The binder covers a surface made mostly of β-strands and adjoining loops on a bacterial DUF1934 family protein. Hydrophobic and aromatic side chains fill much of this surface, with charged and polar ones around them. The binder, an 86-residue miniprotein, lays its second and third helices across it.

Target sequence: MENNVNIQTKQVVKQHGNKEKFSHSTQGSWQKRNAEFIRYNEQIDEAQVQVTVKIEDSGVKIIRKGDIKMNLHFVEGEDTITLYEITGGRIPLTVRTHSIIQFVTADGGKLKVHYDLIQDEEKMGTYQYEIIYKEIAK

Starting binder: EEELEFIFDNMSKQELFQALFALFKRLVASFKSSNNSDNDDNNKVFREIQRIFFRLLFRYEYGSGSVTKEEIKELALMILRFRRRQ

All structures and effects described here come from computation, not from experiment. Each step mutates the binder and is compared with the running best.

## Step 1: Tyr62 and Gly63

Binder tyrosine 62 goes to aspartate and glycine 63 to tryptophan. Tyr62, in helix 3, rests against target Gln11, Phe22 and Arg64, while Gly63, in the following loop, only grazes Phe22. The pair is predicted to be strongly deleterious, and no reliable binding arrangement emerges. Losing a ring or crowding the loop could each be responsible.

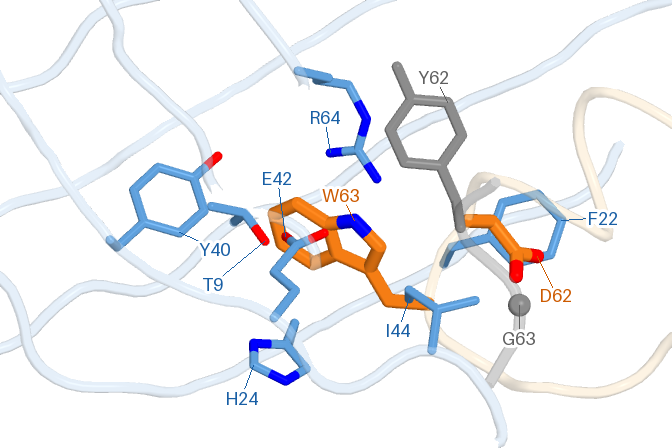
Tyrosine 62 to aspartate and glycine 63 to tryptophan, laid onto the earlier pose near target Phe22 and Arg64, with old side chains gray, new ones orange and target residues blue. Dashes in these pictures mark polar contacts in a single prediction; a bond that most other predictions lack is treated as absent in the text.

## Step 2: Val28 and Arg51

Valine 28 goes to tyrosine and arginine 51 to alanine. Val28, in helix 2, touches target Gln119, and Arg51, in helix 3, touches target His16. Predicted binding is improved, making this the running best. Tyr28 reaches both Gln119 and Asp120, and Ala51 still meets His16. The ring plausibly covers more surface, but the credit belongs to the pair.

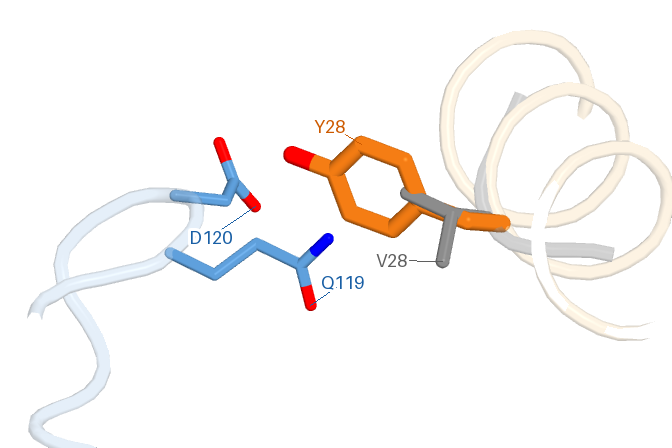
Valine 28 to tyrosine, beside target Gln119 and Asp120.

## Step 3: Phe58

Phenylalanine 58, which sits against target Val13, Leu117 and Tyr127, goes to leucine. The variant is a poorer predicted binder and is dropped. Leu58 keeps Leu117 and Tyr127 but loses Val13, suggesting that this hydrophobic patch needs the reach of a ring.

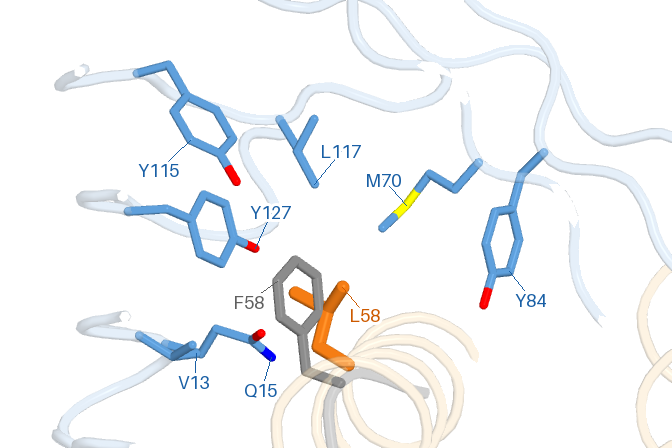
Phenylalanine 58 to leucine, among target Val13, Leu117 and Tyr127.

## Step 4: Phe21 and Glu61

Phenylalanine 21 goes to valine and glutamate 61 to arginine. Phe21 spans target Tyr84, Ile86, Gly89, Arg90 and Ile91. Glu61 touches target Met70 and holds Arg64 through a salt bridge and a backbone hydrogen bond.

The pair is predicted to diminish binding sharply and is discarded. Val21 retains only Ile86, and Arg61 lies against Ile68 and Met70 with no salt bridge. Lost packing and lost charge pairing may both contribute.

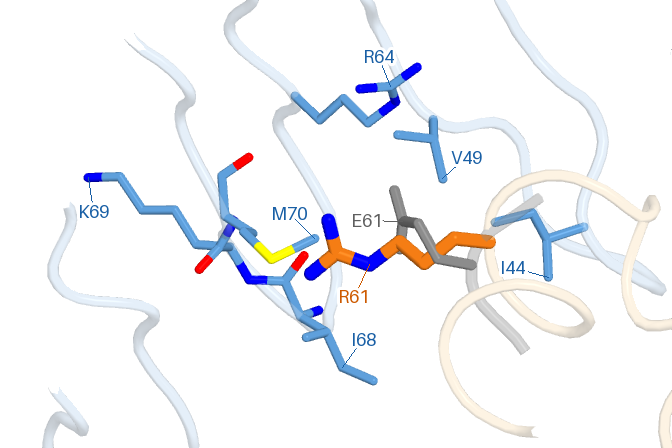
Glutamate 61 to arginine, near target Arg64, Ile68 and Met70.

## Step 5: Tyr60

Tyrosine 60, which leans on target Asp67 and hydrogen bonds to it, goes to asparagine. This is computed to be highly unfavorable, and the complex cannot be modelled with confidence. Asparagine can also hydrogen bond, but it probably lacks the length and surface to replace the ring.

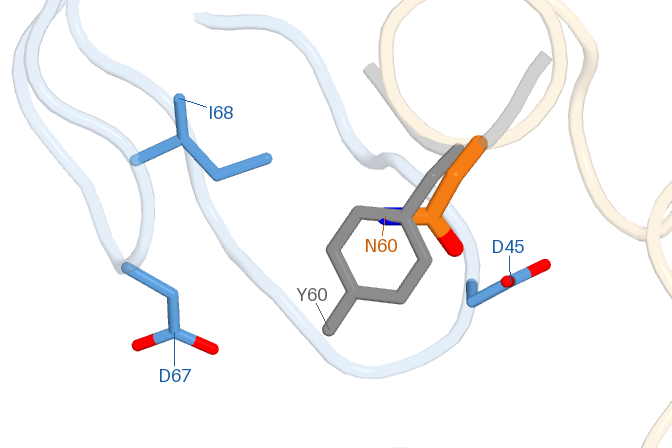
Tyrosine 60 to asparagine, near target Asp45, Asp67 and Ile68.

## Step 6: Gln14

Glutamine 14, in helix 2, goes to tryptophan. The glutamine contacts target Asp67 and forms a hydrogen bond with it. The mutation is predicted to boost binding and joins the running best.

Trp14 settles against target Glu46, Ala47 and Ile68, where burying its broad indole likely outweighs the lost hydrogen bond. Its neighbors adjust too: binder Ser12 gains a hydrogen bond to target Glu46, and binder Tyr60 gives up its bond to Asp67.

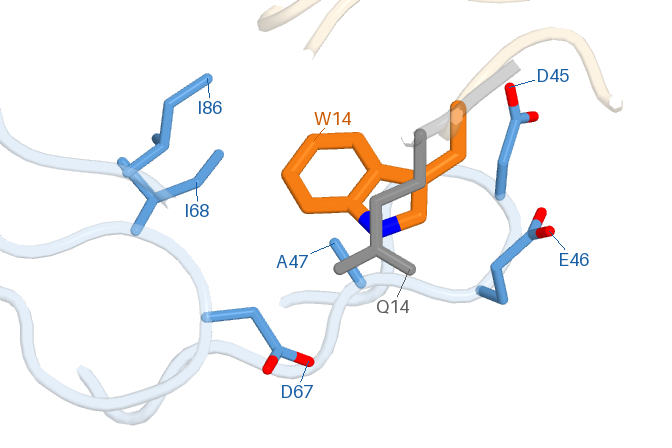
Glutamine 14 to tryptophan, with target Glu46, Ala47, Asp67 and Ile68.

## Step 7: Leu57

Leucine 57, resting on target Tyr84, goes to phenylalanine. Predicted binding is reduced, so leucine stays. Phe57 has the same partner, and the contacts offer no clear explanation. A rigid ring may simply fit this space less well.

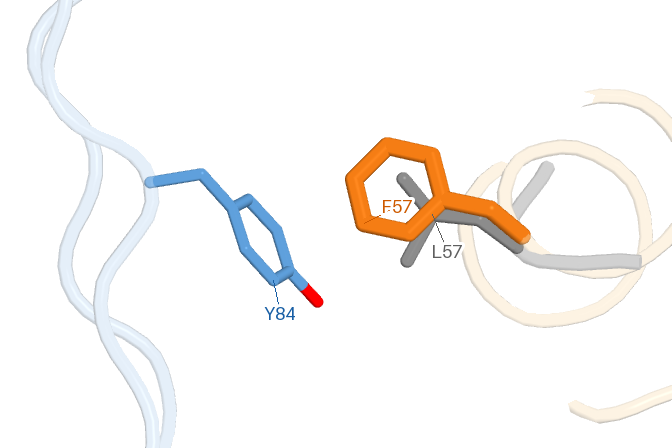
Leucine 57 to phenylalanine, next to target Tyr84.

## Step 8: Ser34

Serine 34, a loop residue with no persistent target contact, goes to leucine. The mutation is predicted to be neutral and is not kept. Leucine finds no partner either, as might be expected away from the interface.

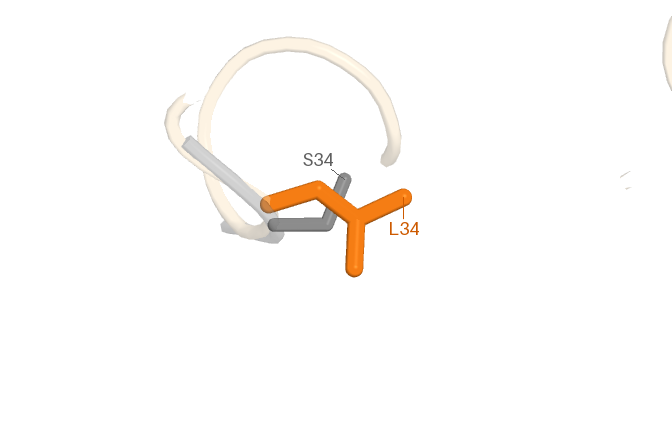
Serine 34 to leucine, with no target residue close enough to draw.

## Step 9: Trp14

Tryptophan 14, lying on target Glu46, Ala47 and Ile68, goes to histidine. The result is a much poorer predicted binder, and tryptophan remains. His14 touches the same residues, so the identity of the partners cannot explain the drop. Its smaller, more polar ring presumably buries less surface.

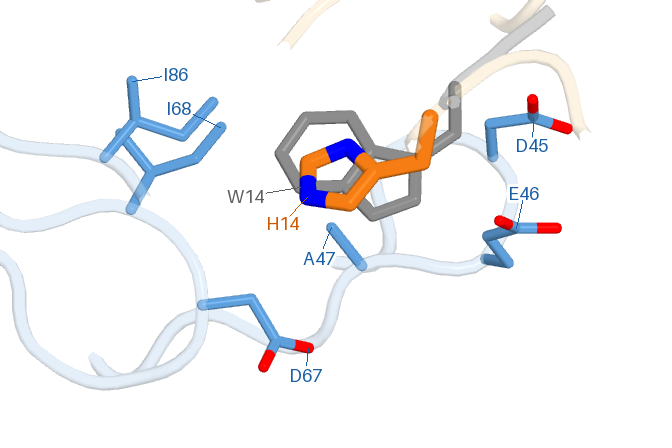
Tryptophan 14 to histidine, against target Glu46, Ala47 and Ile68.

## Step 10: Tyr60

Tyrosine 60 goes to asparagine again, now with Trp14 present. In this background the tyrosine lies against target Ile44 and Asp45 and hydrogen bonds to Asp45. The mutation is predicted to be strongly deleterious and is rejected. Asn60 scarcely reaches either residue, which supports the idea that this position needs bulk.

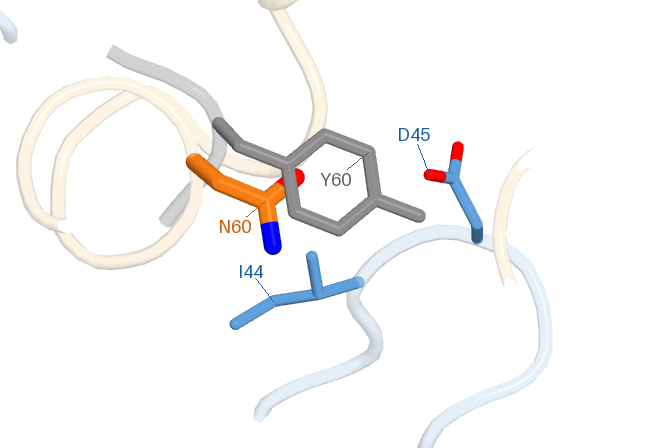
Tyrosine 60 to asparagine, beside target Ile44 and Asp45.

## Step 11: Phe21 and Tyr62

Phenylalanine 21 goes to leucine and tyrosine 62 to valine. Phe21 covers target Tyr84, Ile86, Gly89 and Ile91. Tyr62 covers target Gln11, Val13 and Phe22, and its backbone hydrogen bonds to His24.

The pair is computed to be unfavorable and is set aside. Leu21 loses Gly89 and Ile91, while Val62 loses Val13 and the His24 bond. Both smaller side chains cover less of the target, and either could account for the result.

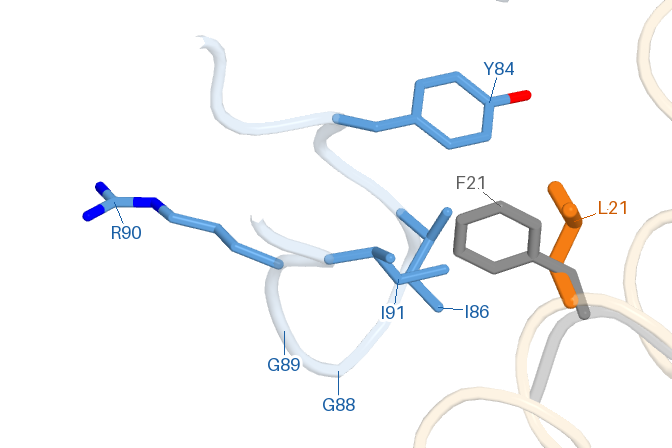
Phenylalanine 21 to leucine, near target Tyr84, Ile86, Gly89 and Ile91.

## Step 12: Tyr62

Tyrosine 62 alone goes to isoleucine, at the site formed by target Gln11, Val13, Phe22 and His24. This is predicted to diminish binding, so the running best stands. Ile62 keeps the packing partners but loses the backbone hydrogen bond to His24. Valine loses it too, so β-branched residues may hold this end of the helix less suitably.

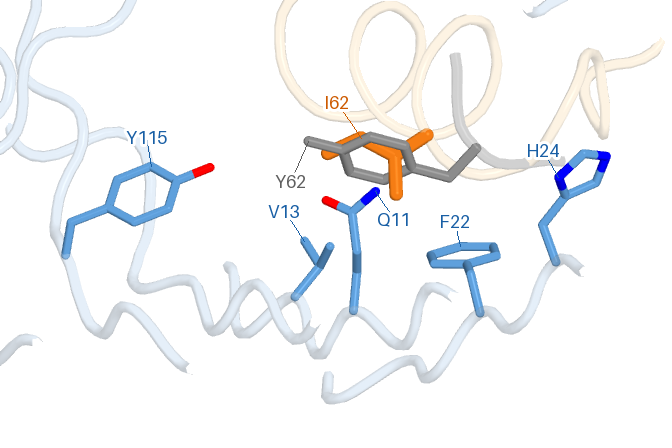
Tyrosine 62 to isoleucine, with target Gln11, Val13, Phe22 and His24.

## Step 13: Tyr60 and Tyr62

Tyrosine 60, on target Ile44 and Asp45, goes to phenylalanine. Tyrosine 62, on target Gln11, Val13 and Phe22 and bonded to His24, goes to arginine. Predicted binding is essentially unchanged, and the pair is not adopted.

Phe60 preserves the packing without the hydrogen bond to Asp45. Arg62 loses Val13, keeps the His24 bond and forms a salt bridge with target Glu42, but it also approaches the positive target Arg64. These gains and losses may cancel.

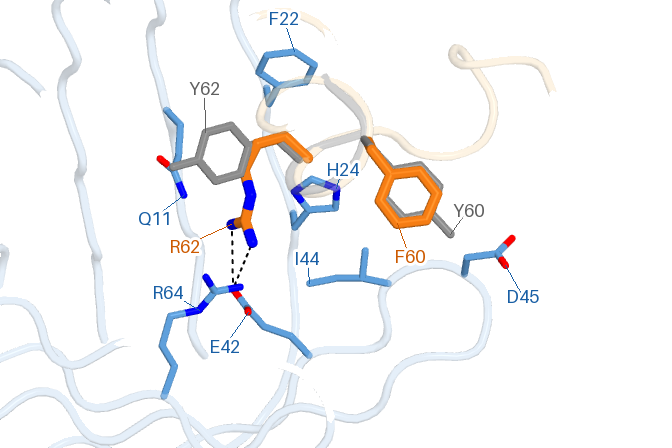
Tyrosine 62 to arginine and tyrosine 60 to phenylalanine, near target Phe22, Glu42, Ile44, Asp45 and Arg64.

## Step 14: Arg55 and Glu61

Arginine 55 goes to glutamate and glutamate 61 to proline. Arg55 only brushes target Gln15 and Asn18. Glu61 forms a salt bridge with target Arg64 and both touches and hydrogen bonds to Tyr84.

Predicted binding is greatly reduced, and neither mutation is kept. Glu55 gains packing and a backbone hydrogen bond with Gln15, but Pro61 makes little contact. Lost polar bonds and a proline in the helix are plausible causes, though their effect is not isolated.

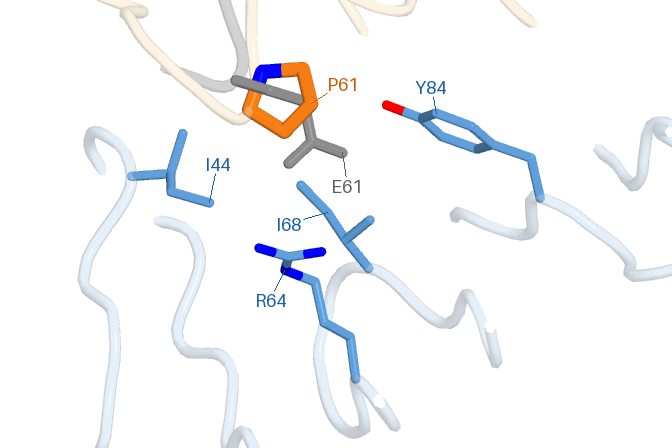
Glutamate 61 to proline, near target Arg64 and Tyr84.

## Step 15: Tyr28 and Phe53

Tyrosine 28 goes to threonine and phenylalanine 53 to arginine. Tyr28 contacts target Gln119 and Asp120, and Phe53 contacts target Ile91. The pair is computed to be very unfavorable, yielding no trustworthy model of the complex. Shrinking one ring and replacing another with a charge beside a hydrophobic residue could both hurt.

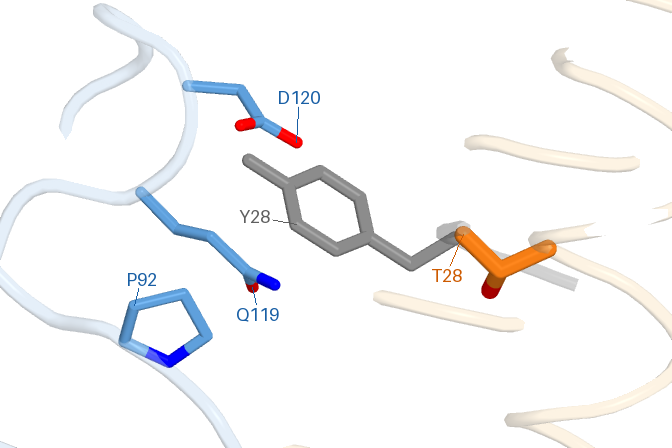
Tyrosine 28 to threonine, near target Pro92, Gln119 and Asp120.

## Step 16: Gln50 and Glu61

Glutamine 50 and glutamate 61 each go to arginine. Gln50 hydrogen bonds to target Gln119 and touches Met124, while Glu61 engages target Arg64 and Tyr84. The variant is a poorer predicted binder and is passed over.

Arg50 keeps the old contacts and adds salt bridges to target Asp120 and Glu122. Arg61, however, loses its salt bridge and hydrogen bond and sits close to Arg64. That repulsion may outweigh any gain at position 50.

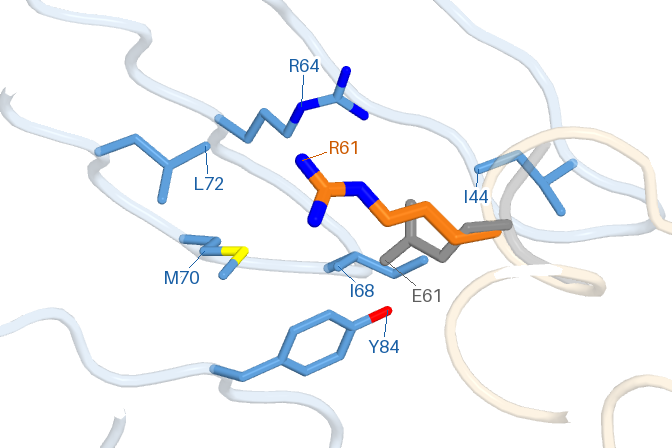
Glutamate 61 to arginine, beside target Arg64 and Tyr84.

## Step 17: Phe24

Phenylalanine 24, which touches target Ile91 and Gln119, goes to leucine. This single mutation is predicted to diminish binding severely, so phenylalanine stays. Leu24 holds no lasting contact with the target, apparently because it is too short to cross the gap.

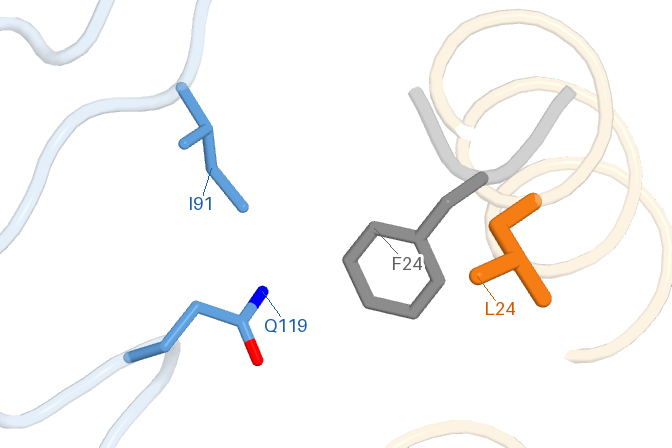
Phenylalanine 24 to leucine, facing target Ile91 and Gln119.

## Step 18: Leu57 and Tyr62

Leucine 57, on target Tyr84, goes to tryptophan. Tyrosine 62, on target Gln11, Val13 and Phe22 and bonded to His24, goes to isoleucine. The combination is predicted to be deleterious and is dropped. Trp57 adds a hydrogen bond to Tyr84, while Ile62 loses Val13 and the His24 bond. Since Ile62 is already unfavorable alone, the tryptophan's own effect is uncertain.

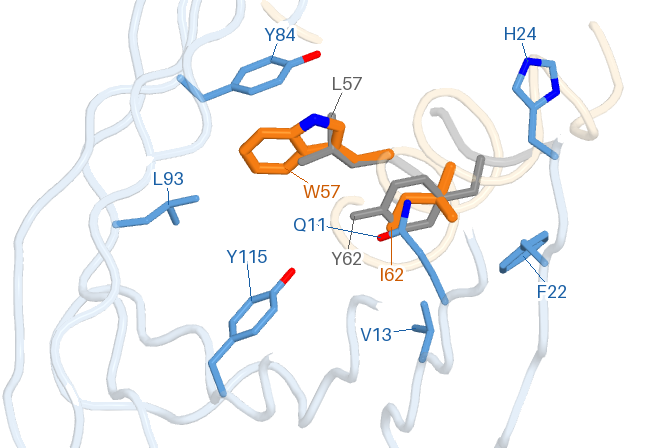
Tyrosine 62 to isoleucine and leucine 57 to tryptophan, with target Gln11, Val13, Phe22, His24 and Tyr84.

## Step 19: Lys25 and Tyr60

Lysine 25 goes to glutamate and tyrosine 60 to phenylalanine. Lys25, in helix 2, touches target Ile91, and Tyr60 lies on target Ile44 and Asp45, hydrogen bonding to the latter. The pair is predicted to be beneficial and becomes the running best.

Glu25 moves against target Gly89 and Arg90 and hydrogen bonds to the Arg90 backbone. An acid may suit this neighborhood better than lysine, although no salt bridge appears. Phe60 keeps both packing partners, suggesting that the ring matters more than the hydroxyl. Neither mutation is tested alone, so they share the credit.

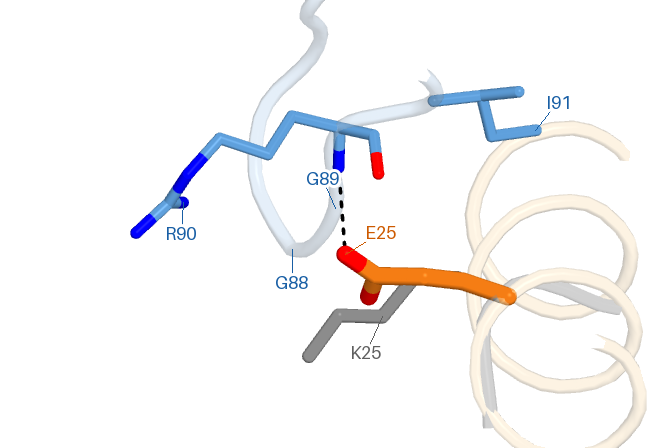
Lysine 25 to glutamate, beside target Gly89, Arg90 and Ile91.

## What the target favors

The best design overall: EEELEFIFDNMSKWELFQALFALFERLYASFKSSNNSDNDDNNKVFREIQAIFFRLLFRFEYGSGSVTKEEIKELALMILRFRRRQ

It carries Trp14, Glu25, Tyr28, Ala51 and Phe60. It is a far better predicted binder than the starting design, and its interface is modelled with confidence.

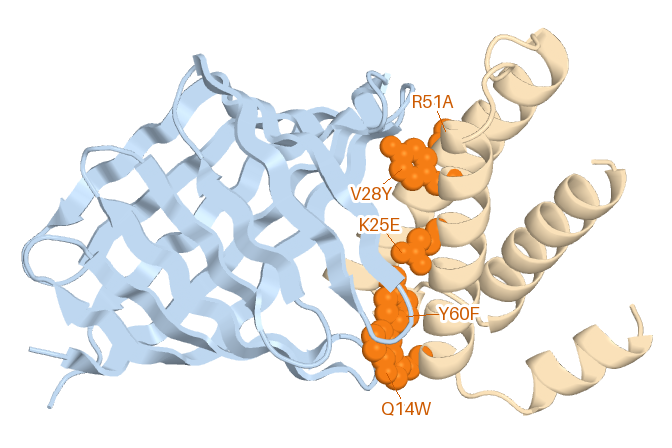
The final complex, with the target pale blue, the binder pale orange and side chains that differ from the start as orange spheres.

The predictions favor large aromatic side chains along both helices. Single mutations support binder Trp14 on target Glu46, Ala47 and Ile68, binder Phe24 on target Ile91, and binder Phe58 on target Val13, Leu117 and Tyr127. They also support a ring at position 60 over target Ile44 and Asp45. At position 62, tyrosine beside target Phe22 and His24 is preferred to isoleucine, while arginine is tolerated in combination with Phe60.

Paired mutations give less direct support for binder Phe21 across target Tyr84 to Ile91, for Phe53 on target Ile91, and for Tyr28 by target Gln119 and Asp120. Among polar contacts, they favor binder Glu61 facing target Arg64 and Tyr84, and Glu25 at the target Arg90 backbone.

The predictions argue against shrinking these rings, placing a positive charge or proline at position 61, or using a β-branched residue at 62. Added bulk is not always rewarded either: leucine beats phenylalanine at 57, and leucine at loop position 34, away from the target, gains nothing.